Side-chain changes in a nanobody against a phage DNA packaging protein

The target was a phage DNA packaging protein, possibly a single domain of it: MITLNEAKNYLRVDHEEDDKLILQLLDTAKSLVKDVGRMDEEKFTCFEDVTRTAVLFALGYLYENRSKPDYHGLTMSLRSILFAQREGVV

The starting nanobody, numbered sequentially like the target, was: EVQLVESGGGVVQPGGSLRLSCAASGFTFSKYYMYWYRQAAGIERELIASISFSGNTEYVDSVKGRFTISRDNSENTMYLQMNSLRAEDTGLYYCAALDYKNYSIPPPPPDYWGQGTLVTVSS

This is the structural model for those sequences.
Amino acid sequence: MITLNEAKNYLRVDHEEDDKLILQLLDTAKSLVKDVGRMDEEKFTCFEDVTRTAVLFALGYLYENRSKPDYHGLTMSLRSILFAQREGVV
Amino acid sequence: EVQLVESGGGVVQPGGSLRLSCAASGFTFSKYYMYWYRQAAGIERELIASISFSGNTEYVDSVKGRFTISRDNSENTMYLQMNSLRAEDTGLYYCAALDYKNYSIPPPPPDYWGQGTLVTVSS
Repeated sequence: MITLNEAKNYLRVDHEEDDKLILQLLDTAKSLVKDVGRMDEEKFTCFEDVTRTAVLFALGYLYENRSKPDYHGLTMSLRSILFAQREGVV
Repeated sequence: EVQLVESGGGVVQPGGSLRLSCAASGFTFSKYYMYWYRQAAGIERELIASISFSGNTEYVDSVKGRFTISRDNSENTMYLQMNSLRAEDTGLYYCAALDYKNYSIPPPPPDYWGQGTLVTVSS
């Protein structure tokens, strides 16, 4: 589970000015992780530790690179995270 | 006091349309995720559509392409446009709200619930 407060702690943000932005980026991060991991909503909501790591990584990247994110590079990084610790892809 | 008041339910024939409204008061509407749930007889209440404070929408597969959730922050109102209604869509439809500060992945139970509006799809 990733709360708004946990996302803010991960980003080292201690004010409320970016709360809506962080939530929008968190939604984008969720979508990217689902796409890369080929997860439907049910599989995503099982929410393993590796899924949490991938979502937070994507959030941190997007927050730091808001004006021109490199989605190709981000996708490759997410694949490394999701499939390095995976069961079922050998 | 927080209030969520649904309206627009009624009896409609299969293939028909209805538009549900949820009028909200007692909180800052623009800071809330909004949801529609439905409950058929003998079945647990199920989430069918959601809309974020920024307008992003999600739907369950059974209503995709037929139902459209929307919100009007100036009117403090959320809507559900229901097209191509089927007998399986019969049930009590609830509006629900979640403060963005309580949001998590996966989403928690909503903070507030309406009383529901009945939709009956029958020939």

All structures and binding effects described here were computed rather than measured, and may be mistaken.

Round 1 combined p.Phe53Ile and p.Ser54Phe in the binder's CDR2 loop with p.Ile105Leu in CDR3. Phe53 had rested against target Lys20, Leu23 and Gln24, and Ser54 against Gln24. Ile105 had made a backbone hydrogen bond with target Ile2 and touched Leu26, Lys30, Phe44 and Phe47. This form of the binder was predicted to grip the target more tightly and became the running best. Ile53 touched only target Lys20, while Phe54 covered Lys20, Leu23 and Gln24. Leu105 kept the backbone bond and the contacts with target Lys30 and Phe47, and binder Pro106 reached target Thr45. The new ring at 54 may have covered the target helix well, but no change could be credited separately.

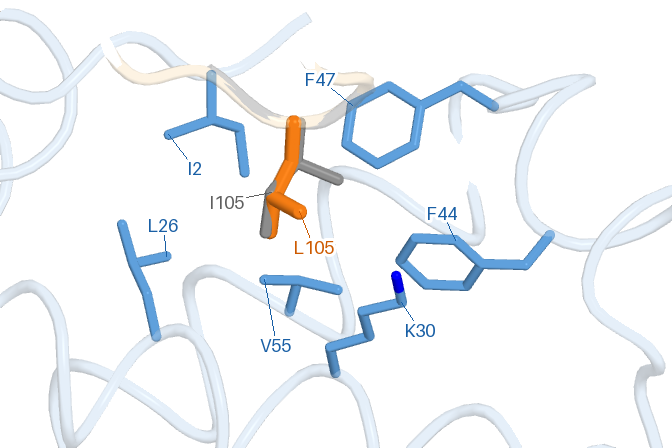
The p.Ile105Leu change near target Ile2, Leu26, Lys30, Phe44 and Phe47, with the old side chain gray, the new one orange and target residues blue. Each close-up shows one of several predicted models, with close polar atoms joined by dashes; the text counts only contacts that most of the models share.

Round 2 introduced p.Ile53Thr with the CDR3 changes p.Ser104Val and p.Pro109Glu. Ile53 had touched target Lys20 and Ser104 target Thr3, while Pro109 had no lasting contact. The predicted hold on the target was far looser, and the changes were dropped. No reliable bound arrangement emerged, so the contacts could not explain the loss.

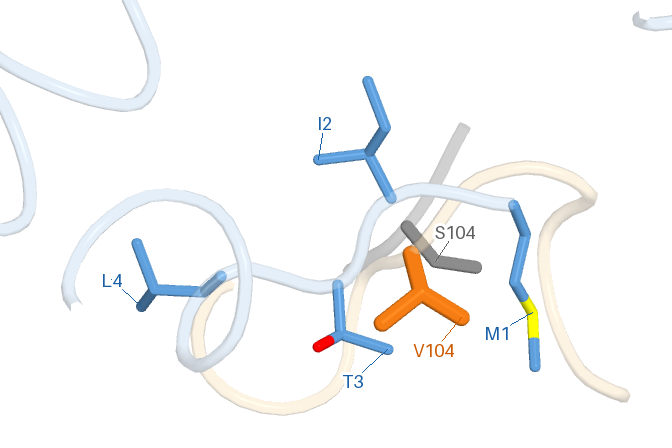
The p.Ser104Val change, overlaid on the earlier pose, near target Met1, Ile2, Thr3 and Leu4.

Round 3 made p.Lys31Asp in CDR1, where the lysine had not consistently touched the target. In the model, the change appeared to leave the binder better at binding, and it was carried forward. Asp31 formed a salt bridge with target Lys20, although binder Lys101 lost its bridge to target Glu16. Replacing a positive charge with a negative one near a target lysine probably supplied the gain.

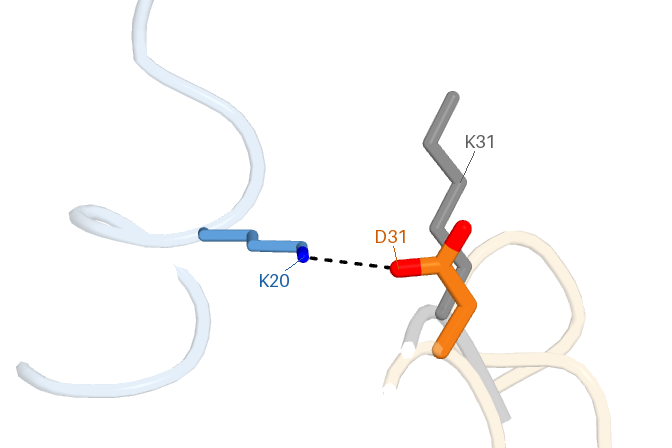
The p.Lys31Asp change beside target Lys20.

Round 4 combined p.Asn56His in CDR2 with p.Tyr103Asp and p.Pro106Trp in CDR3. Asn56 had hydrogen-bonded to target Asp27. Tyr103 had bonded backbone to backbone with target Leu4 and leaned on Leu23, and Pro106 had touched target Met1, Thr45 and Phe47. With these changes included, the binder was expected to fall far short of the running best, and none was kept. The complex could not be modelled with confidence, and the round did not separate the three effects.

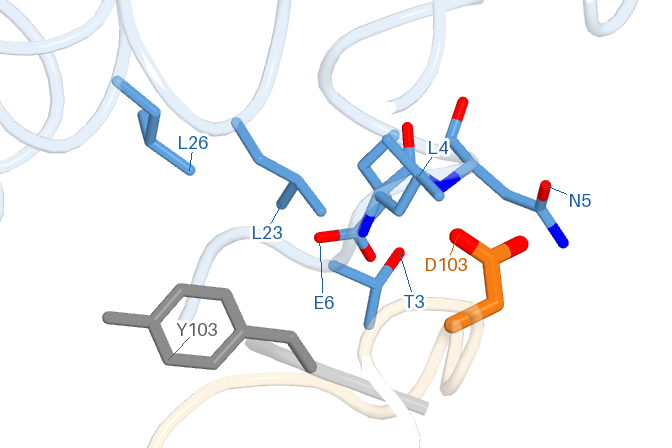
The p.Tyr103Asp change, overlaid on the earlier pose, near target Leu4, Glu6, Leu23 and Leu26.

Round 5 tested p.Leu105Lys. In the running best, Leu105 lay among target Leu26, Lys30, Phe44 and Phe47, its backbone bonded to Ile2. When lysine was introduced, the predicted complex was far weaker, and leucine stayed. The binder could not be placed reliably. A positive charge was probably ill suited to a largely hydrophobic pocket bordered by target Lys30.

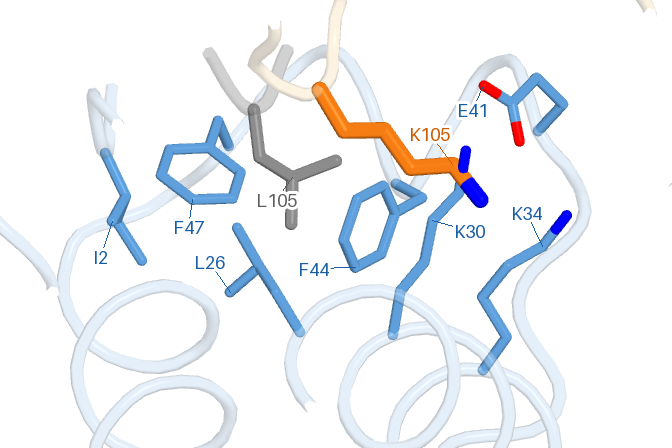
The p.Leu105Lys change, overlaid on the earlier pose, among target Leu26, Lys30, Phe44 and Phe47.

Round 6 made p.Ser104Lys, replacing a serine that sat against target Thr3. According to the prediction, this variant bound far worse than the running best, and it was set aside. No dependable structure showed why. Because position 104 lay between residues that bonded to the target's backbone, a long, charged side chain may have disturbed that close pairing.

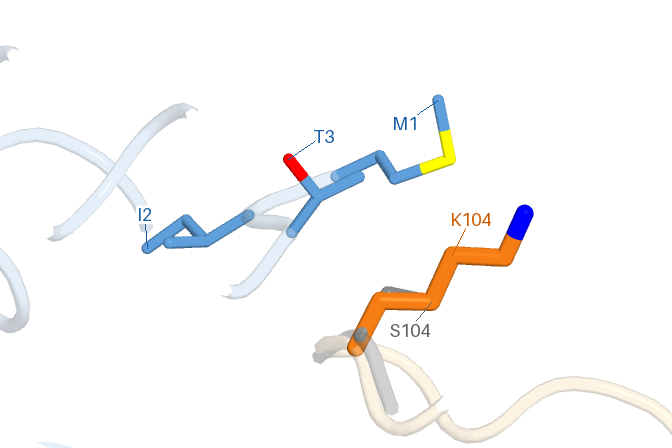
The p.Ser104Lys change beside target Met1, Ile2 and Thr3.

Round 7 joined p.Asn56Ser to the CDR3 changes p.Tyr100Pro and p.Pro110Val. Asn56 had bonded to target Asp27, Tyr100 had covered target Lys20 and Leu23, and Pro110 had no regular partner. This form was predicted to grip far less tightly and was discarded. Its position on the target was uncertain. Adding one proline and removing another might have reshaped CDR3, though no single change could be blamed.

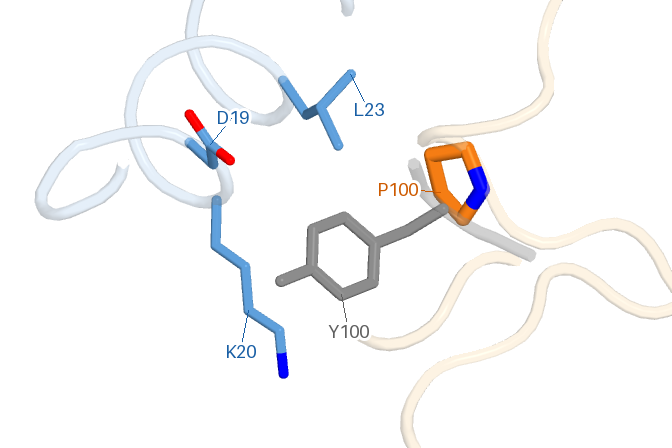
The p.Tyr100Pro change, overlaid on the earlier pose, near target Asp19, Lys20 and Leu23.

Round 8 tested p.Pro106Ser, removing the ring that touched target Met1, Thr45 and Phe47. The computed effect was a looser hold, so proline was retained. Ser106 still touched target Met1 and hydrogen-bonded to its backbone, but lost Thr45 and Phe47. Binder Leu105 also lost target Phe47. Elsewhere, binder Tyr100 reached target Leu4 and Asp19, and binder Lys101 regained its bridge to target Glu16. These gains apparently did not repay the loss of proline's nonpolar packing and rigidity.

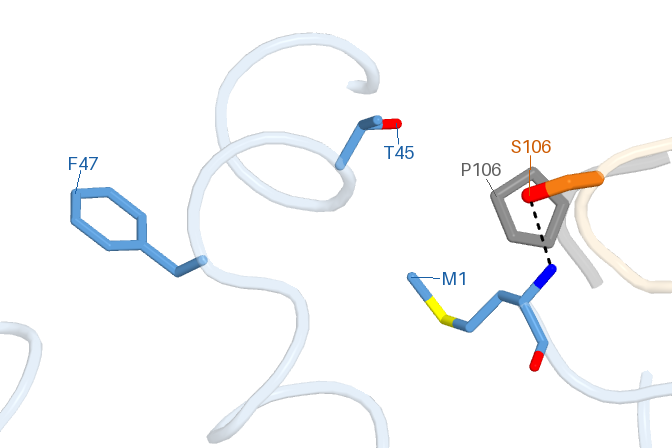
The p.Pro106Ser change beside target Met1, Thr45 and Phe47.

Round 9 combined p.Asp31Tyr, p.Phe54Glu and p.Ser104Leu. Asp31 had paired with target Lys20, Phe54 had covered target Lys20, Leu23 and Gln24, and Ser104 had touched target Thr3. In the model, the changes appeared to leave the binder much worse at binding, and they were dropped. No trustworthy arrangement was obtained. Removal of the salt bridge, a charge in place of a ring, and added bulk at 104 could each have contributed.

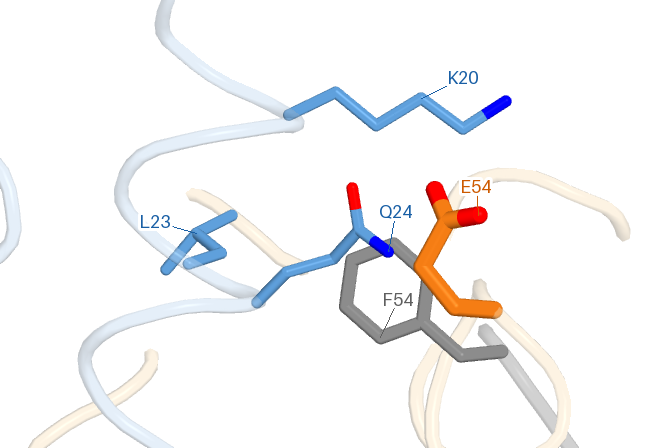
The p.Phe54Glu change beside target Lys20, Leu23 and Gln24.

Round 10 applied p.Pro106Trp alone, at the proline lying against target Met1, Thr45 and Phe47. With it included, the binder was expected to underperform the running best by a wide margin, and proline again stayed. Trp106 spread over target Met1, Ile2, Phe44, Thr45, Glu48 and Thr51, yet neither it nor binder Leu105 touched target Phe47. Serine had caused the same loss, suggesting that the fit around that target ring mattered more than the extent of contact. This change could by itself have accounted for the result of round 4.

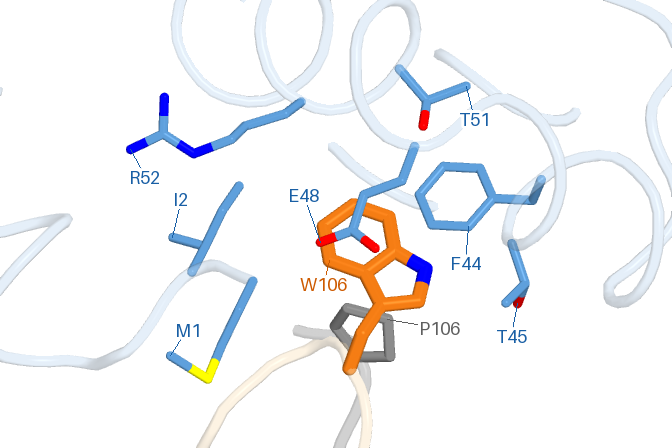
The p.Pro106Trp change among target Met1, Ile2, Phe44, Thr45, Glu48 and Thr51.

Round 11 applied p.Asn56His alone, replacing the hydrogen-bond partner of target Asp27. When histidine was introduced, the predicted complex was about as tight as before, and the running best stood. His56 rested against target Asp27 without the hydrogen bond, so that bond was probably either worth little or offset by the new packing.

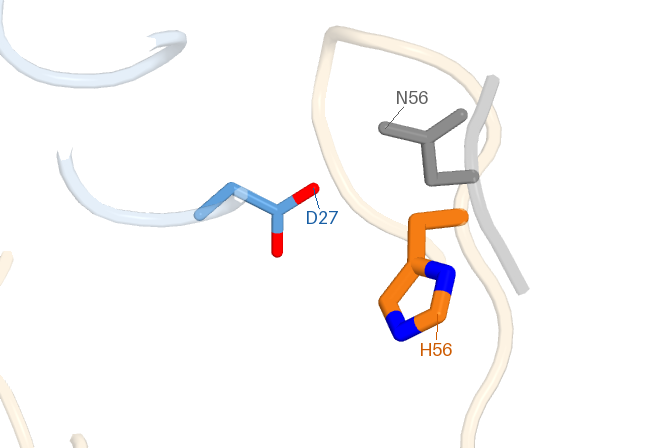
The p.Asn56His change beside target Asp27.

Round 12 made p.Ile53Phe, restoring the starting residue where isoleucine had touched only target Lys20. According to the prediction, this variant bound better than the running best, which it replaced. Phe53 reached both Lys20 and Leu23 of the target. Binder Phe54 exchanged target Lys20 for Asp27, and binder Ser104 added target Met1. The adjacent rings seemed to share the helix face, which suggested that round 1 had gained despite its change at 53.

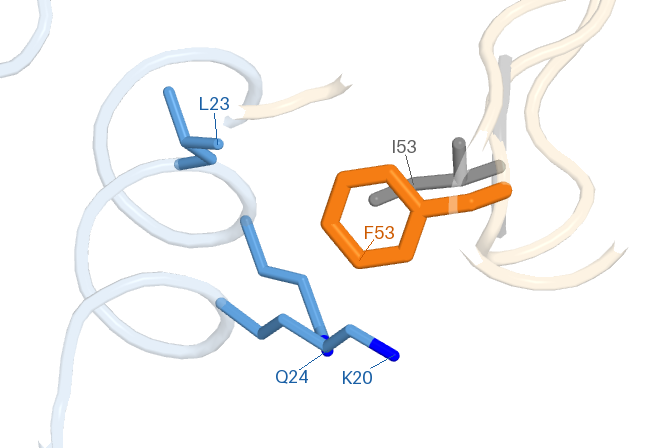
The p.Ile53Phe change beside target Lys20, Leu23 and Gln24.

Round 13 tested p.Glu58Thr in CDR2. Glu58 had formed a salt bridge with target Lys30 while lying near the target's negative Asp27 and Glu41. The threonine form was predicted to grip about as tightly and was not adopted. Thr58 made no persistent contact, and binder Tyr100 picked up target Asp19. The lost attraction and the relieved repulsion may have roughly cancelled.

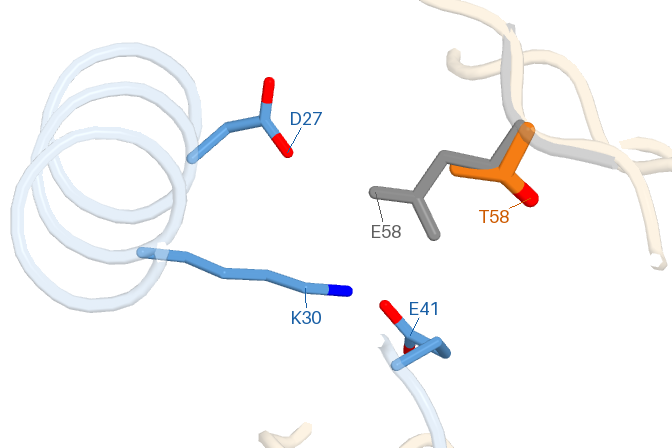
The p.Glu58Thr change near target Asp27, Lys30 and Glu41.

Round 14 made p.Phe54Val, where the ring had spanned target Leu23, Gln24 and Asp27. The modelled hold was looser, and phenylalanine was kept. Val54 reached only target Gln24, and binder Leu105 lost target Phe47. Valine was probably too short to cover the helix, so nonpolar character alone seemed insufficient here.

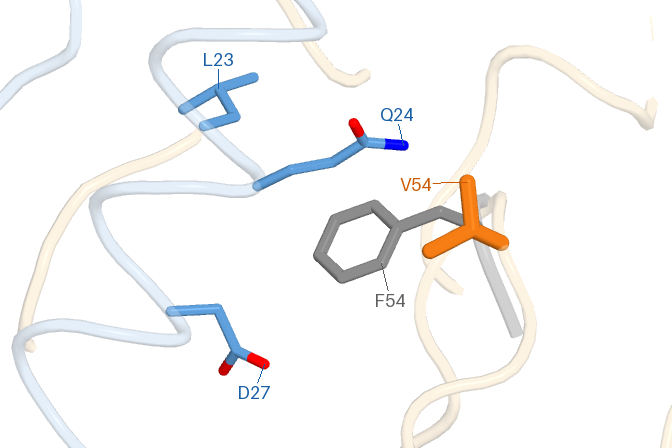
The p.Phe54Val change beside target Leu23, Gln24 and Asp27.

Round 15 tested p.Tyr100Leu, replacing a ring that lay on target Lys20 and Leu23. In the model, the change appeared to leave the binder no better or worse at binding, and tyrosine remained. Leu100 kept the same contacts, implying that nonpolar bulk could serve without the ring or its hydroxyl group.

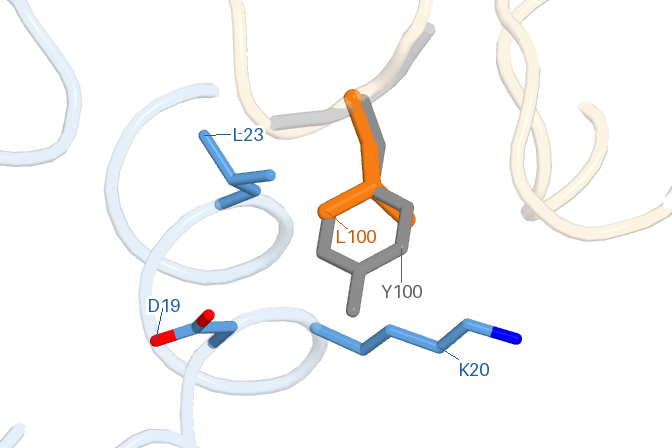
The p.Tyr100Leu change near target Asp19, Lys20 and Leu23.

Round 16 made p.Glu58Asp, shortening the side chain that bridged to target Lys30 near Asp27 and Glu41. With this change included, the binder was expected to track the running best closely, and glutamate stayed. Asp58 lost the bridge and was no longer close to target Asp27, though it remained near Glu41. Binder Tyr100 again reached target Asp19. As with threonine, the bridge seemed to offer little net benefit in these acidic surroundings.

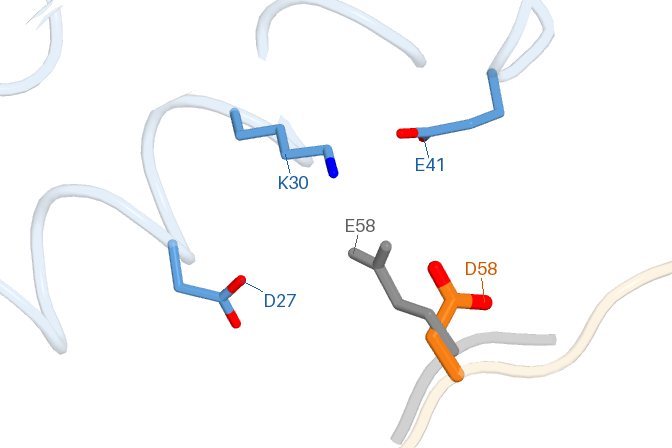
The p.Glu58Asp change near target Asp27, Lys30 and Glu41.

Round 17 combined p.Phe54His, p.Tyr103His and p.Leu105Lys. Phe54 had covered target Leu23, Gln24 and Asp27, and Tyr103 had engaged target Leu4 and Leu23. Leu105 had bonded to target Ile2 and filled the pocket of Leu26, Lys30, Phe44 and Phe47. When the changes were introduced, the predicted complex was far weaker, and they were rejected. No convincing bound structure emerged. Lysine at 105 had caused a large predicted loss alone, so the histidines could not be judged.

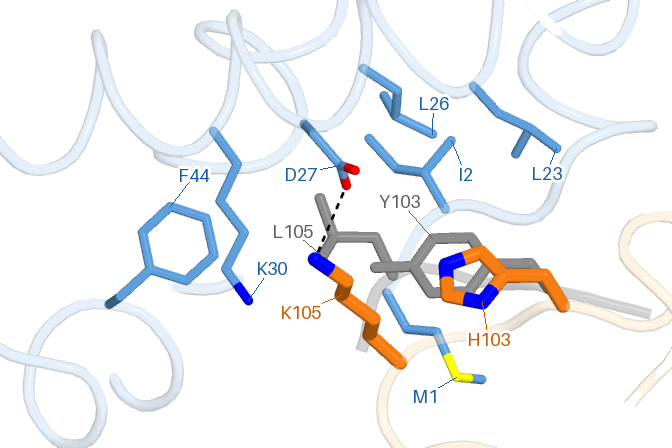
The p.Leu105Lys and p.Tyr103His changes near target Ile2, Leu23, Leu26, Lys30 and Phe44.

The best design overall came from round 12. It carried p.Lys31Asp, p.Ser54Phe and p.Ile105Leu, had a confidently modelled interface, and was predicted to bind far better than the start. Its sequence was: EVQLVESGGGVVQPGGSLRLSCAASGFTFSDYYMYWYRQAAGIERELIASISFFGNTEYVDSVKGRFTISRDNSENTMYLQMNSLRAEDTGLYYCAALDYKNYSLPPPPPDYWGQGTLVTVSS

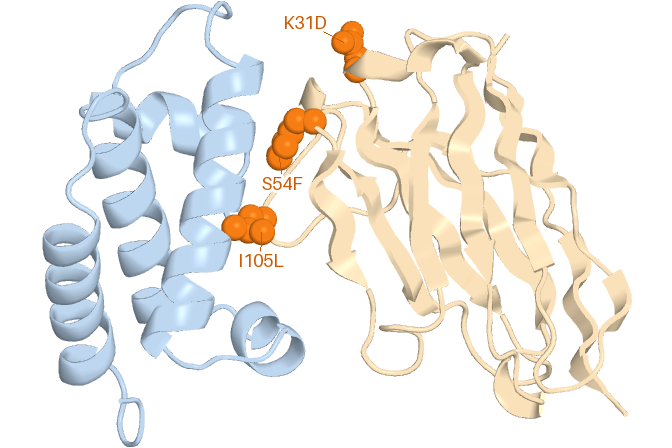
The whole final complex, with the target pale blue, the binder pale orange and side chains that differ from the start as orange spheres.

The predictions favored a binder that covered the target helix from Lys20 to Asp27 with phenylalanines at binder positions 53 and 54, and met target Lys20 with an acidic residue at 31. In CDR3, they favored backbone pairing of positions 103 and 105 with target Leu4 and Ile2, a small serine at 104, an aliphatic side chain at 105 in the hydrophobic pocket, and proline at 106 against target Phe47. Binder Tyr103 was never changed alone, and leucine was never compared with isoleucine at 105 in isolation. The binder tolerated histidine at 56, threonine or aspartate at 58, and leucine at 100. The predictions disfavored smaller branched side chains at 53 or 54, lysine at 104 or 105, and serine or tryptophan at 106, even where the replacement added a hydrogen bond or touched more of the target.